Client: The target is PdxT, a subunit of pyridoxal 5'-phosphate synthase from Exiguobacterium sibiricum.

Its sequence: MVIGILGVQGAVREHQEMLHLLGVKTMIVKSSADLDGIDGLIFPGGESTTIRRLIDRYGLLDVLRRQADTLPMFGTCAGMILLASELTEGPSHLGAIPMTVRRNAFGRQIDSFETSLNVEGAGQDIEAVFIRAPFVEQVGEGVRVLAAIGIAAVVVETDLHLACSFHPELTSDRRLHDYFIQKIRRRTAVSV

The starting 64-residue minibinder: GLDQFRNLFKGSDEQRVEKIKEAYPGMSLEEIIEKIKEEIENTDDKVEAFALLALLYVVEKLAQ

Co-folded model of the target and the binder:
């Protein structure tokens, strides 16, 4: 199994280290050719507008949109924003998960916090680091909410994709990355 | 509490308004907005504040 990590900005090394501890090979994705032979793709945290500009500059938008139909994708923090079909402000990017995401507008009141979350299917008391985090305000068909804080959905999935509001890669808690790995493996086993 | 809102991720705007008003009986959406702002000012818990701010944004959108 090889998992790609979008290498245009953000916490790329942290995701690599997490996946290597789980025994998974990684590839840094910087061009369309780098998508060949990967079994899943991670969109790391960073600044979503900057990541989108780099995707556009490197000509990746159309190929990533097509890959979203068949390639499992996992977005963390800004990566969640990239995967959303709708944003409360501005145009969407990949539109891979039918959901409405709100970018962090909490600025003066809350910038960052840490908490423990029970994530359905992944485990109890998962360590969650929220840094200017987005949240899912509404979901469409085929989206399962795996964790929430009040009305804010913070971990969601489809059959193919996974997204979280926070940064699992900034902790030692490997369970969300493992959940994504098992998601890929279960789909491969069923299709055989 | 805020747990009563967990099923608001789905449904029409009308269904979401109904569930929000059930949590704040006898209040208009505008009154609910002011109440949530007050609750935010009264909490020291960042997780609770995150939940209330998310609710505030959703109610403000629905009140437009």
């Amino acid at each position: 199994m090889v998992i790609g990590i979008l290498g245009v900005q953000g916490a790329v090394r942290e995701h690599q280290e997490m996946l290597h501890l789980l025994g998974v090979k990684t590839m840094i994705v910087k061009s369309s050719a780098d998508l060949d032979g990967i079994d899943g793709l991670i969109f790391p945290g960073g600044e979503s507008t900057t990541i989108r500009r780099l995707i556009d500059r490197y000509g990746l938008l159309d190929v990533l949109r097509r890959q979203a139909d068949t390639l499992p994708m996992f977005g963390t923090c800004a990566g969640m924003i990239l995967l959303a079909s709708e944003l409360t402000e501005g145009p969407s990017h990949l539109g891979a998960i039918p959901m409405t995401v709100r970018r962090n507008a909490f600025g003066r009141q809350i910038d960052s916090f840490e908490t423990s979350l029970n994530v359905e299917g992944a485990g109890q008391d998962i360590e969650a680091v929220f840094i200017r985090a987005p949240f899912v305000e509404q979901v469409g068909e085929g989206v399962r909410v795996l964790a929430a804080i009040g009305i804010a959905a913070v971990v969601v999935e489809t059959d193919l994709h996974l997204a979280c509001s926070f940064h699992p890669e900034l902790t030692s808690d490997r369970r969300l990355h493992d959940y994504f790995i098992q998601k890929i493996r279960r789909r491969t086993a069923v299709s055989v | 509490g805020l747990d009563q809102f967990r099923n608001l991720f789905k449904g029409s705007d009308e269904q979401r308004v109904e569930k929000i008003k059930e949590a704040y009986p006898g209040m208009s959406l505008e009154e609910i907005i002011e109440k949530i702002k007050e609750e935010i000012e009264n909490t020291d818990d960042k997780v609770e504040a995150f939940a209330l701010l998310a609710l505030l944004y959703v109610v403000e959108k629905l009140a437009q």

What is the site like?

Consultant: The target's strands present hydrophobic Phe113, Phe130, Phe135 and Ile149, along with polar Arg102, Glu137 and Gln138. Its loops add Ile110 and Ile151. The binder meets them mainly through its third helix and an N-terminal loop. All structures and outcomes here are computed, not measured in a laboratory.

Client: What does tyrosine in place of the binder's Phe9 do?

Consultant: This loop residue forms a backbone hydrogen bond with target Val139 and lies against Val145, Ala148, Ile151, Ala152 and Ala153. Predicted affinity increases slightly, making this the current lead. Tyrosine keeps the bond but packs only against Val145 and Ala153, while binder Arg16 settles against target Gln138. The contacts do not clearly explain the gain.

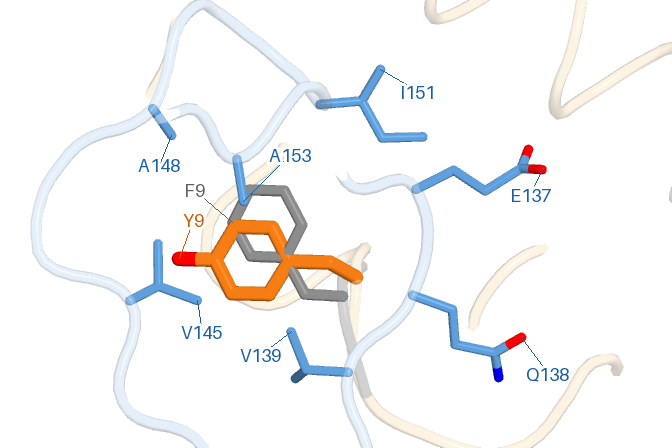
Tyrosine (orange) in place of Phe9 (gray), with target residues in blue, including Val139, Val145 and Ala153. In every panel, a dashed line is a polar contact in that particular model; the description keeps to bonds found in a majority of the models.

Client: And glutamine in place of Ala51, with histidine in place of Lys61?

Consultant: Both sit on the third helix, where Ala51 touches target Ile149 and Lys61 forms a salt bridge with target Glu137. The pair is predicted to destabilize the complex and is dropped. Glutamine reaches target Ile149 and Gly150, while histidine loses the bridge and only grazes target Arg102. Crowding or the lost charge pair could be responsible.

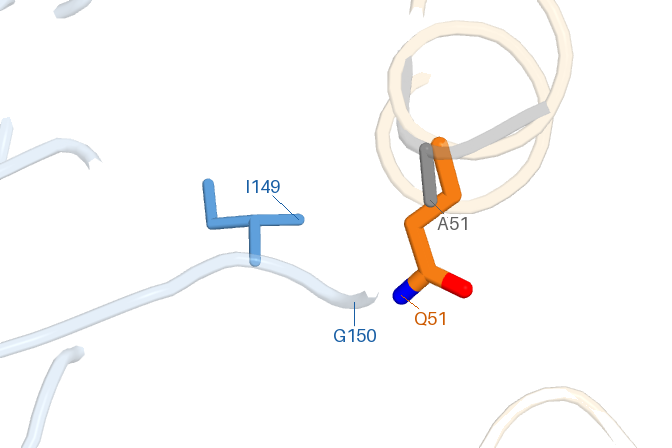
Glutamine in place of Ala51, with target Ile149 and Gly150.

Client: What about threonine in place of Leu53?

Consultant: Leu53, on the same helix, rests on target Phe106 and Ile110. Predicted affinity is about level, so leucine stays. Threonine touches the same partners, suggesting that a smaller side chain suffices.

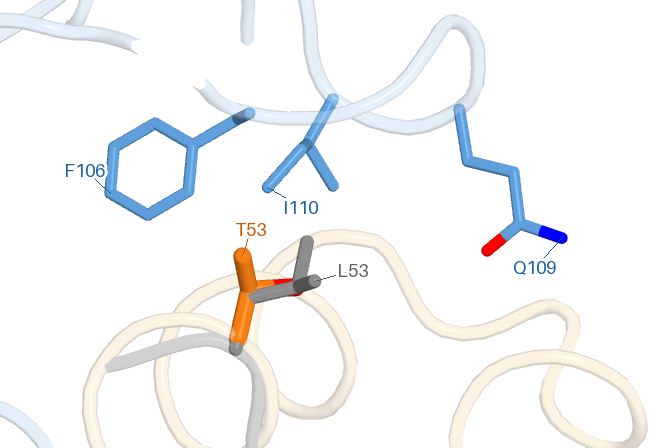
Threonine in place of Leu53, with target Phe106, Gln109 and Ile110.

Client: Threonine in place of Leu8?

Consultant: This loop leucine leans on target Ile151. The modelled interface holds steady, and the current lead stands. Threonine only brushes Ile151, but new contacts may compensate, including a hydrogen bond from binder Tyr9 to the backbone of target Gly150.

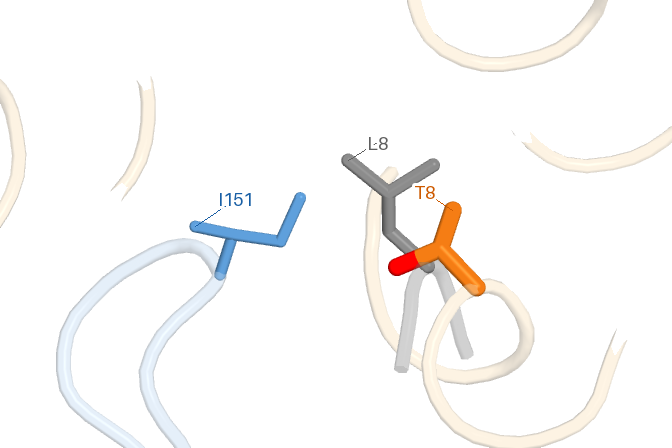
Threonine in place of Leu8, with target Ile151.

Client: How does valine in place of Leu53 fare?

Consultant: The leucine's target partners are again Phe106 and Ile110. Predicted affinity hardly moves, and valine is not kept. It retains only Ile110, so this position's contact with Phe106 appears dispensable.

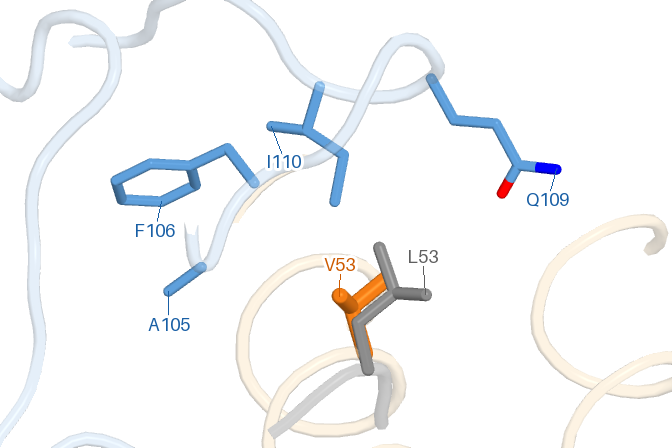
Valine in place of Leu53, with target Ala105, Phe106, Gln109 and Ile110.

Client: And valine in place of Gly11?

Consultant: Gly11, in the binder's loop, makes marginal contact with target Gln138. The substitution is predicted to stabilize the complex and joins the current lead. Val11 hydrogen-bonds to Gln138 through its backbone. Valine is less flexible than glycine, so it may help by steadying the loop.

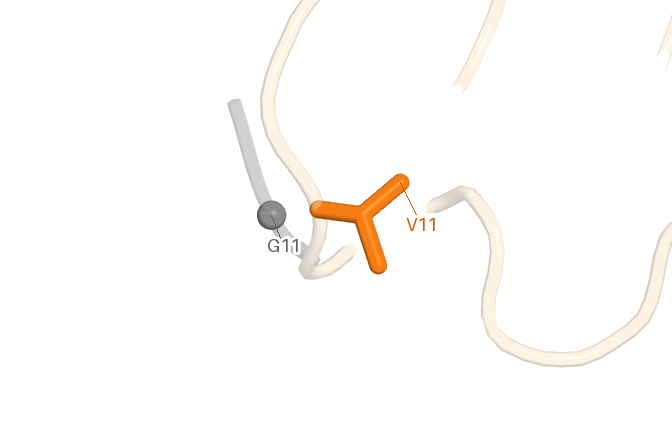
Valine in place of Gly11, with no target residue near enough to draw.

Client: Phenylalanine in place of Tyr57?

Consultant: From the third helix, Tyr57 contacts target Arg102 and Ala105 and hydrogen-bonds to the latter's backbone. Predicted affinity is essentially unchanged, and tyrosine remains. Phenylalanine loses the bond but lies against target Arg102 and Phe106, suggesting that the hydroxyl adds little.

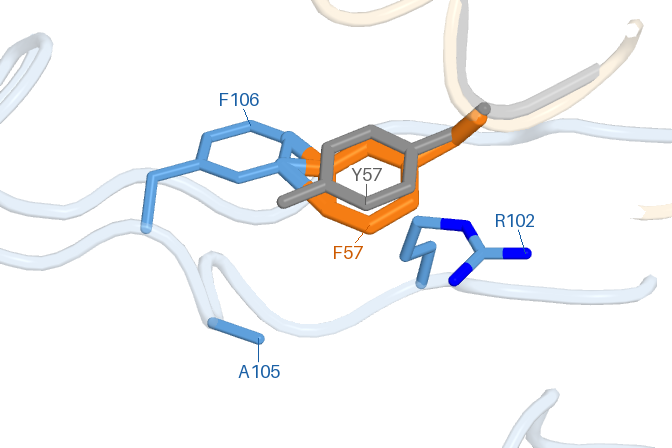
Phenylalanine in place of Tyr57, with target Arg102, Ala105 and Phe106.

Client: What comes of glutamine in place of Ala63?

Consultant: Ala63, near the binder's C-terminus, has no lasting target contact. The modelled interface is about as good as before, so alanine stays. Glutamine finds no partner either, which probably explains the indifference.

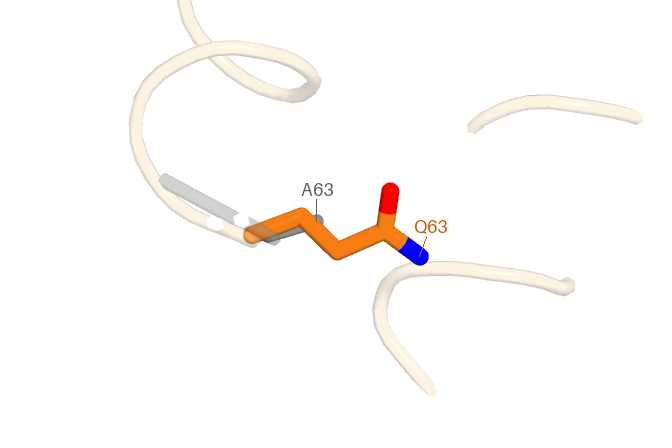
Glutamine in place of Ala63, with no target residue near enough to draw.

Client: What about glycine in place of Ala51, with glutamate in place of Lys61?

Consultant: Ala51 still touches target Ile149, and Lys61 still pairs with target Glu137. The modelled interface improves, and both substitutions enter the current lead. Gly51 only skims target Ile149 and Ile151. Glu61 forms a salt bridge with target Arg102, despite the like charge of Glu137 nearby. Target Arg108 also gains a bridge to binder Glu60 and contact with binder Leu53. Better pairing with these arginines is a plausible cause, but the trial cannot separate the two substitutions.

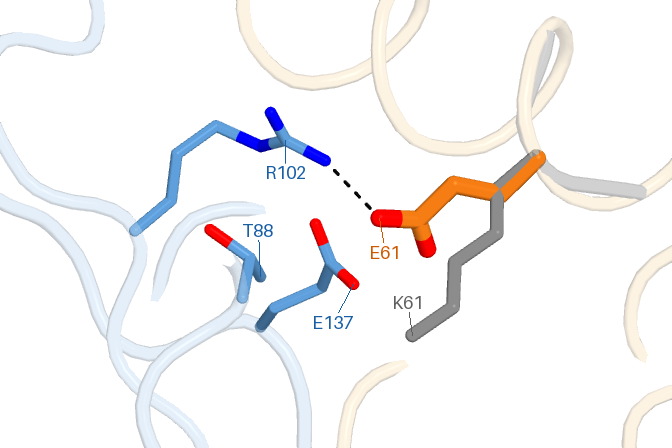
Glutamate in place of Lys61, with target Thr88, Arg102 and Glu137.

Client: Asparagine in place of Asp13, with leucine in place of Met27?

Consultant: Neither Asp13, in the binder's first helix, nor Met27, in a loop, steadily touches the target. Predicted affinity stays similar, and neither substitution is kept. The replacements also stay off the target, likely leaving them little influence.

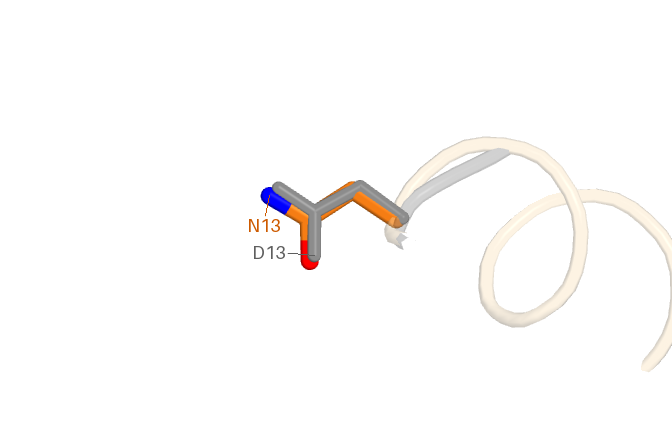
Asparagine in place of Asp13, with no target residue near enough to draw.

Client: And histidine in place of Lys46?

Consultant: Lys46, on the third helix, lies against target Phe113. The predicted effect is neutral, leaving the current lead intact. Histidine preserves that contact, so a full positive charge seems unnecessary.

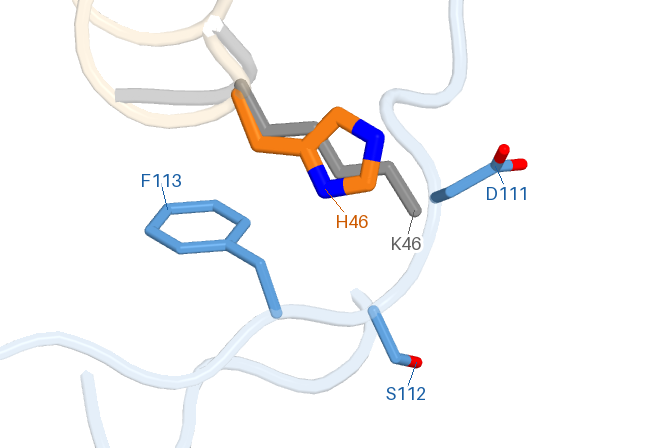
Histidine in place of Lys46, with target Asp111, Ser112 and Phe113.

Client: What does valine in place of Phe50 do?

Consultant: Phe50 extends from the same helix among target Phe113, Phe130, Phe135, Ile149 and Val154. Predicted affinity decreases sharply, and phenylalanine stays. Valine reaches only target Ile110 and Phe113, and is probably too short to fill the hydrophobic space that the ring occupies.

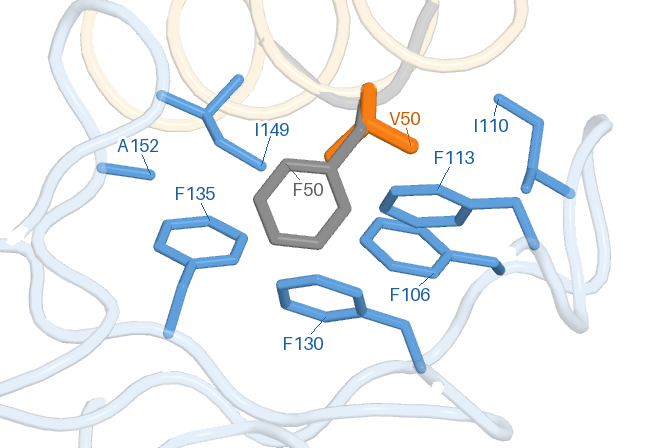
Valine in place of Phe50, with target residues including Ile110, Phe113, Phe130, Phe135 and Ile149.

Client: Tyrosine in place of Leu8?

Consultant: Leu8 still rests on target Ile151. The modelled interface deteriorates greatly, and the substitution is discarded. Tyrosine also touches Ile151, but binder Phe5 loses its contact there, and binder Tyr9 loses its links to target Gln138 and Ala148. Since the smaller threonine is tolerated, the bulky ring may be displacing the loop.

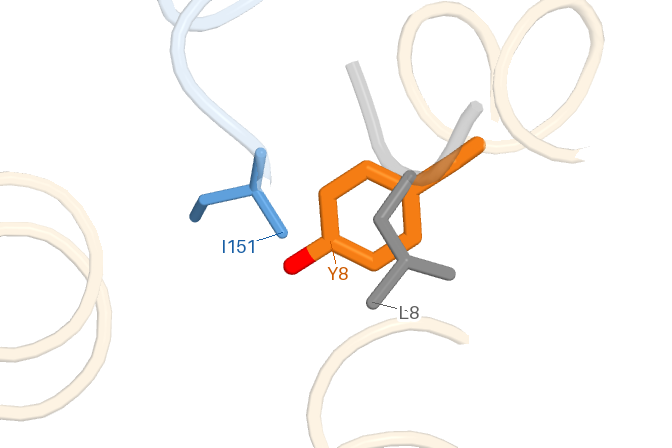
Tyrosine in place of Leu8, with target Ile151.

Client: And asparagine in place of Leu53?

Consultant: In the current lead, Leu53 touches target Arg108 and Ile110. Predicted affinity is much the same, so leucine is retained. Asparagine keeps Ile110 and hydrogen-bonds to the backbone of target Gly107, while Arg108 trades binder Glu60 for Glu41 as its partner. As with threonine and valine, the position seems forgiving.

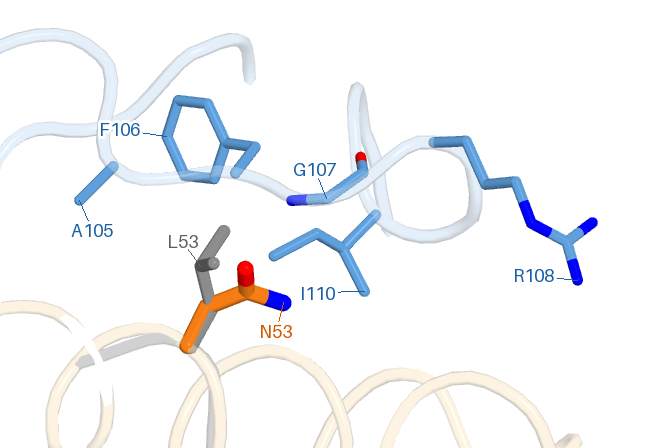
Asparagine in place of Leu53, with target residues including Gly107, Arg108 and Ile110.

Client: Which design is best overall?

Consultant: The one carrying Tyr9, Val11, Gly51 and Glu61. It is predicted to be far better than the start, and its interface is modelled with confidence.

Its sequence: GLDQFRNLYKVSDEQRVEKIKEAYPGMSLEEIIEKIKEEIENTDDKVEAFGLLALLYVVEELAQ

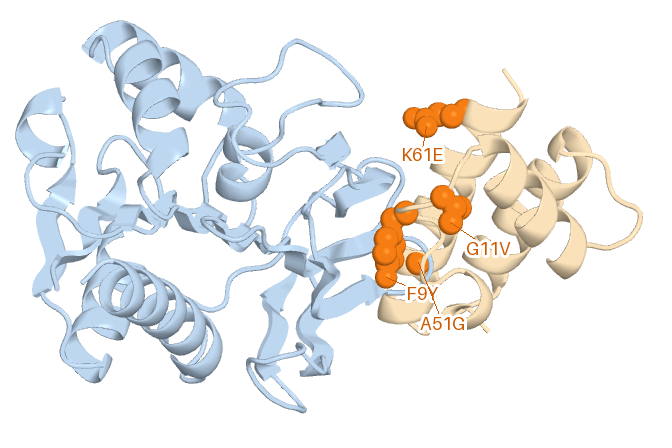
The final complex, with the target pale blue, the binder pale orange and side chains that differ from the start as orange spheres.

Client: So what does this target want from a binder?

Consultant: The predictions favor a large hydrophobic side chain, here phenylalanine, at binder position 50, set among target Phe113, Phe130 and Phe135. They also favor a loop that lays Phe5 and Leu8 on target Ile151 and bonds to the backbone of target Val139 through position 9, where tyrosine has a slight edge. Valine is preferred to glycine at 11, though its bond to target Gln138 is absent from the final model.

Glycine at binder position 51 and glutamate at 61, facing target Arg102, are favored as a pair. Positions 46, 53 and 57 tolerate the alternatives tried, which keep contact with target Phe113, Ile110 and Arg102, respectively. The predictions argue against shrinking position 50 to valine, putting a bulky tyrosine at 8, or combining glutamine at 51 with histidine at 61.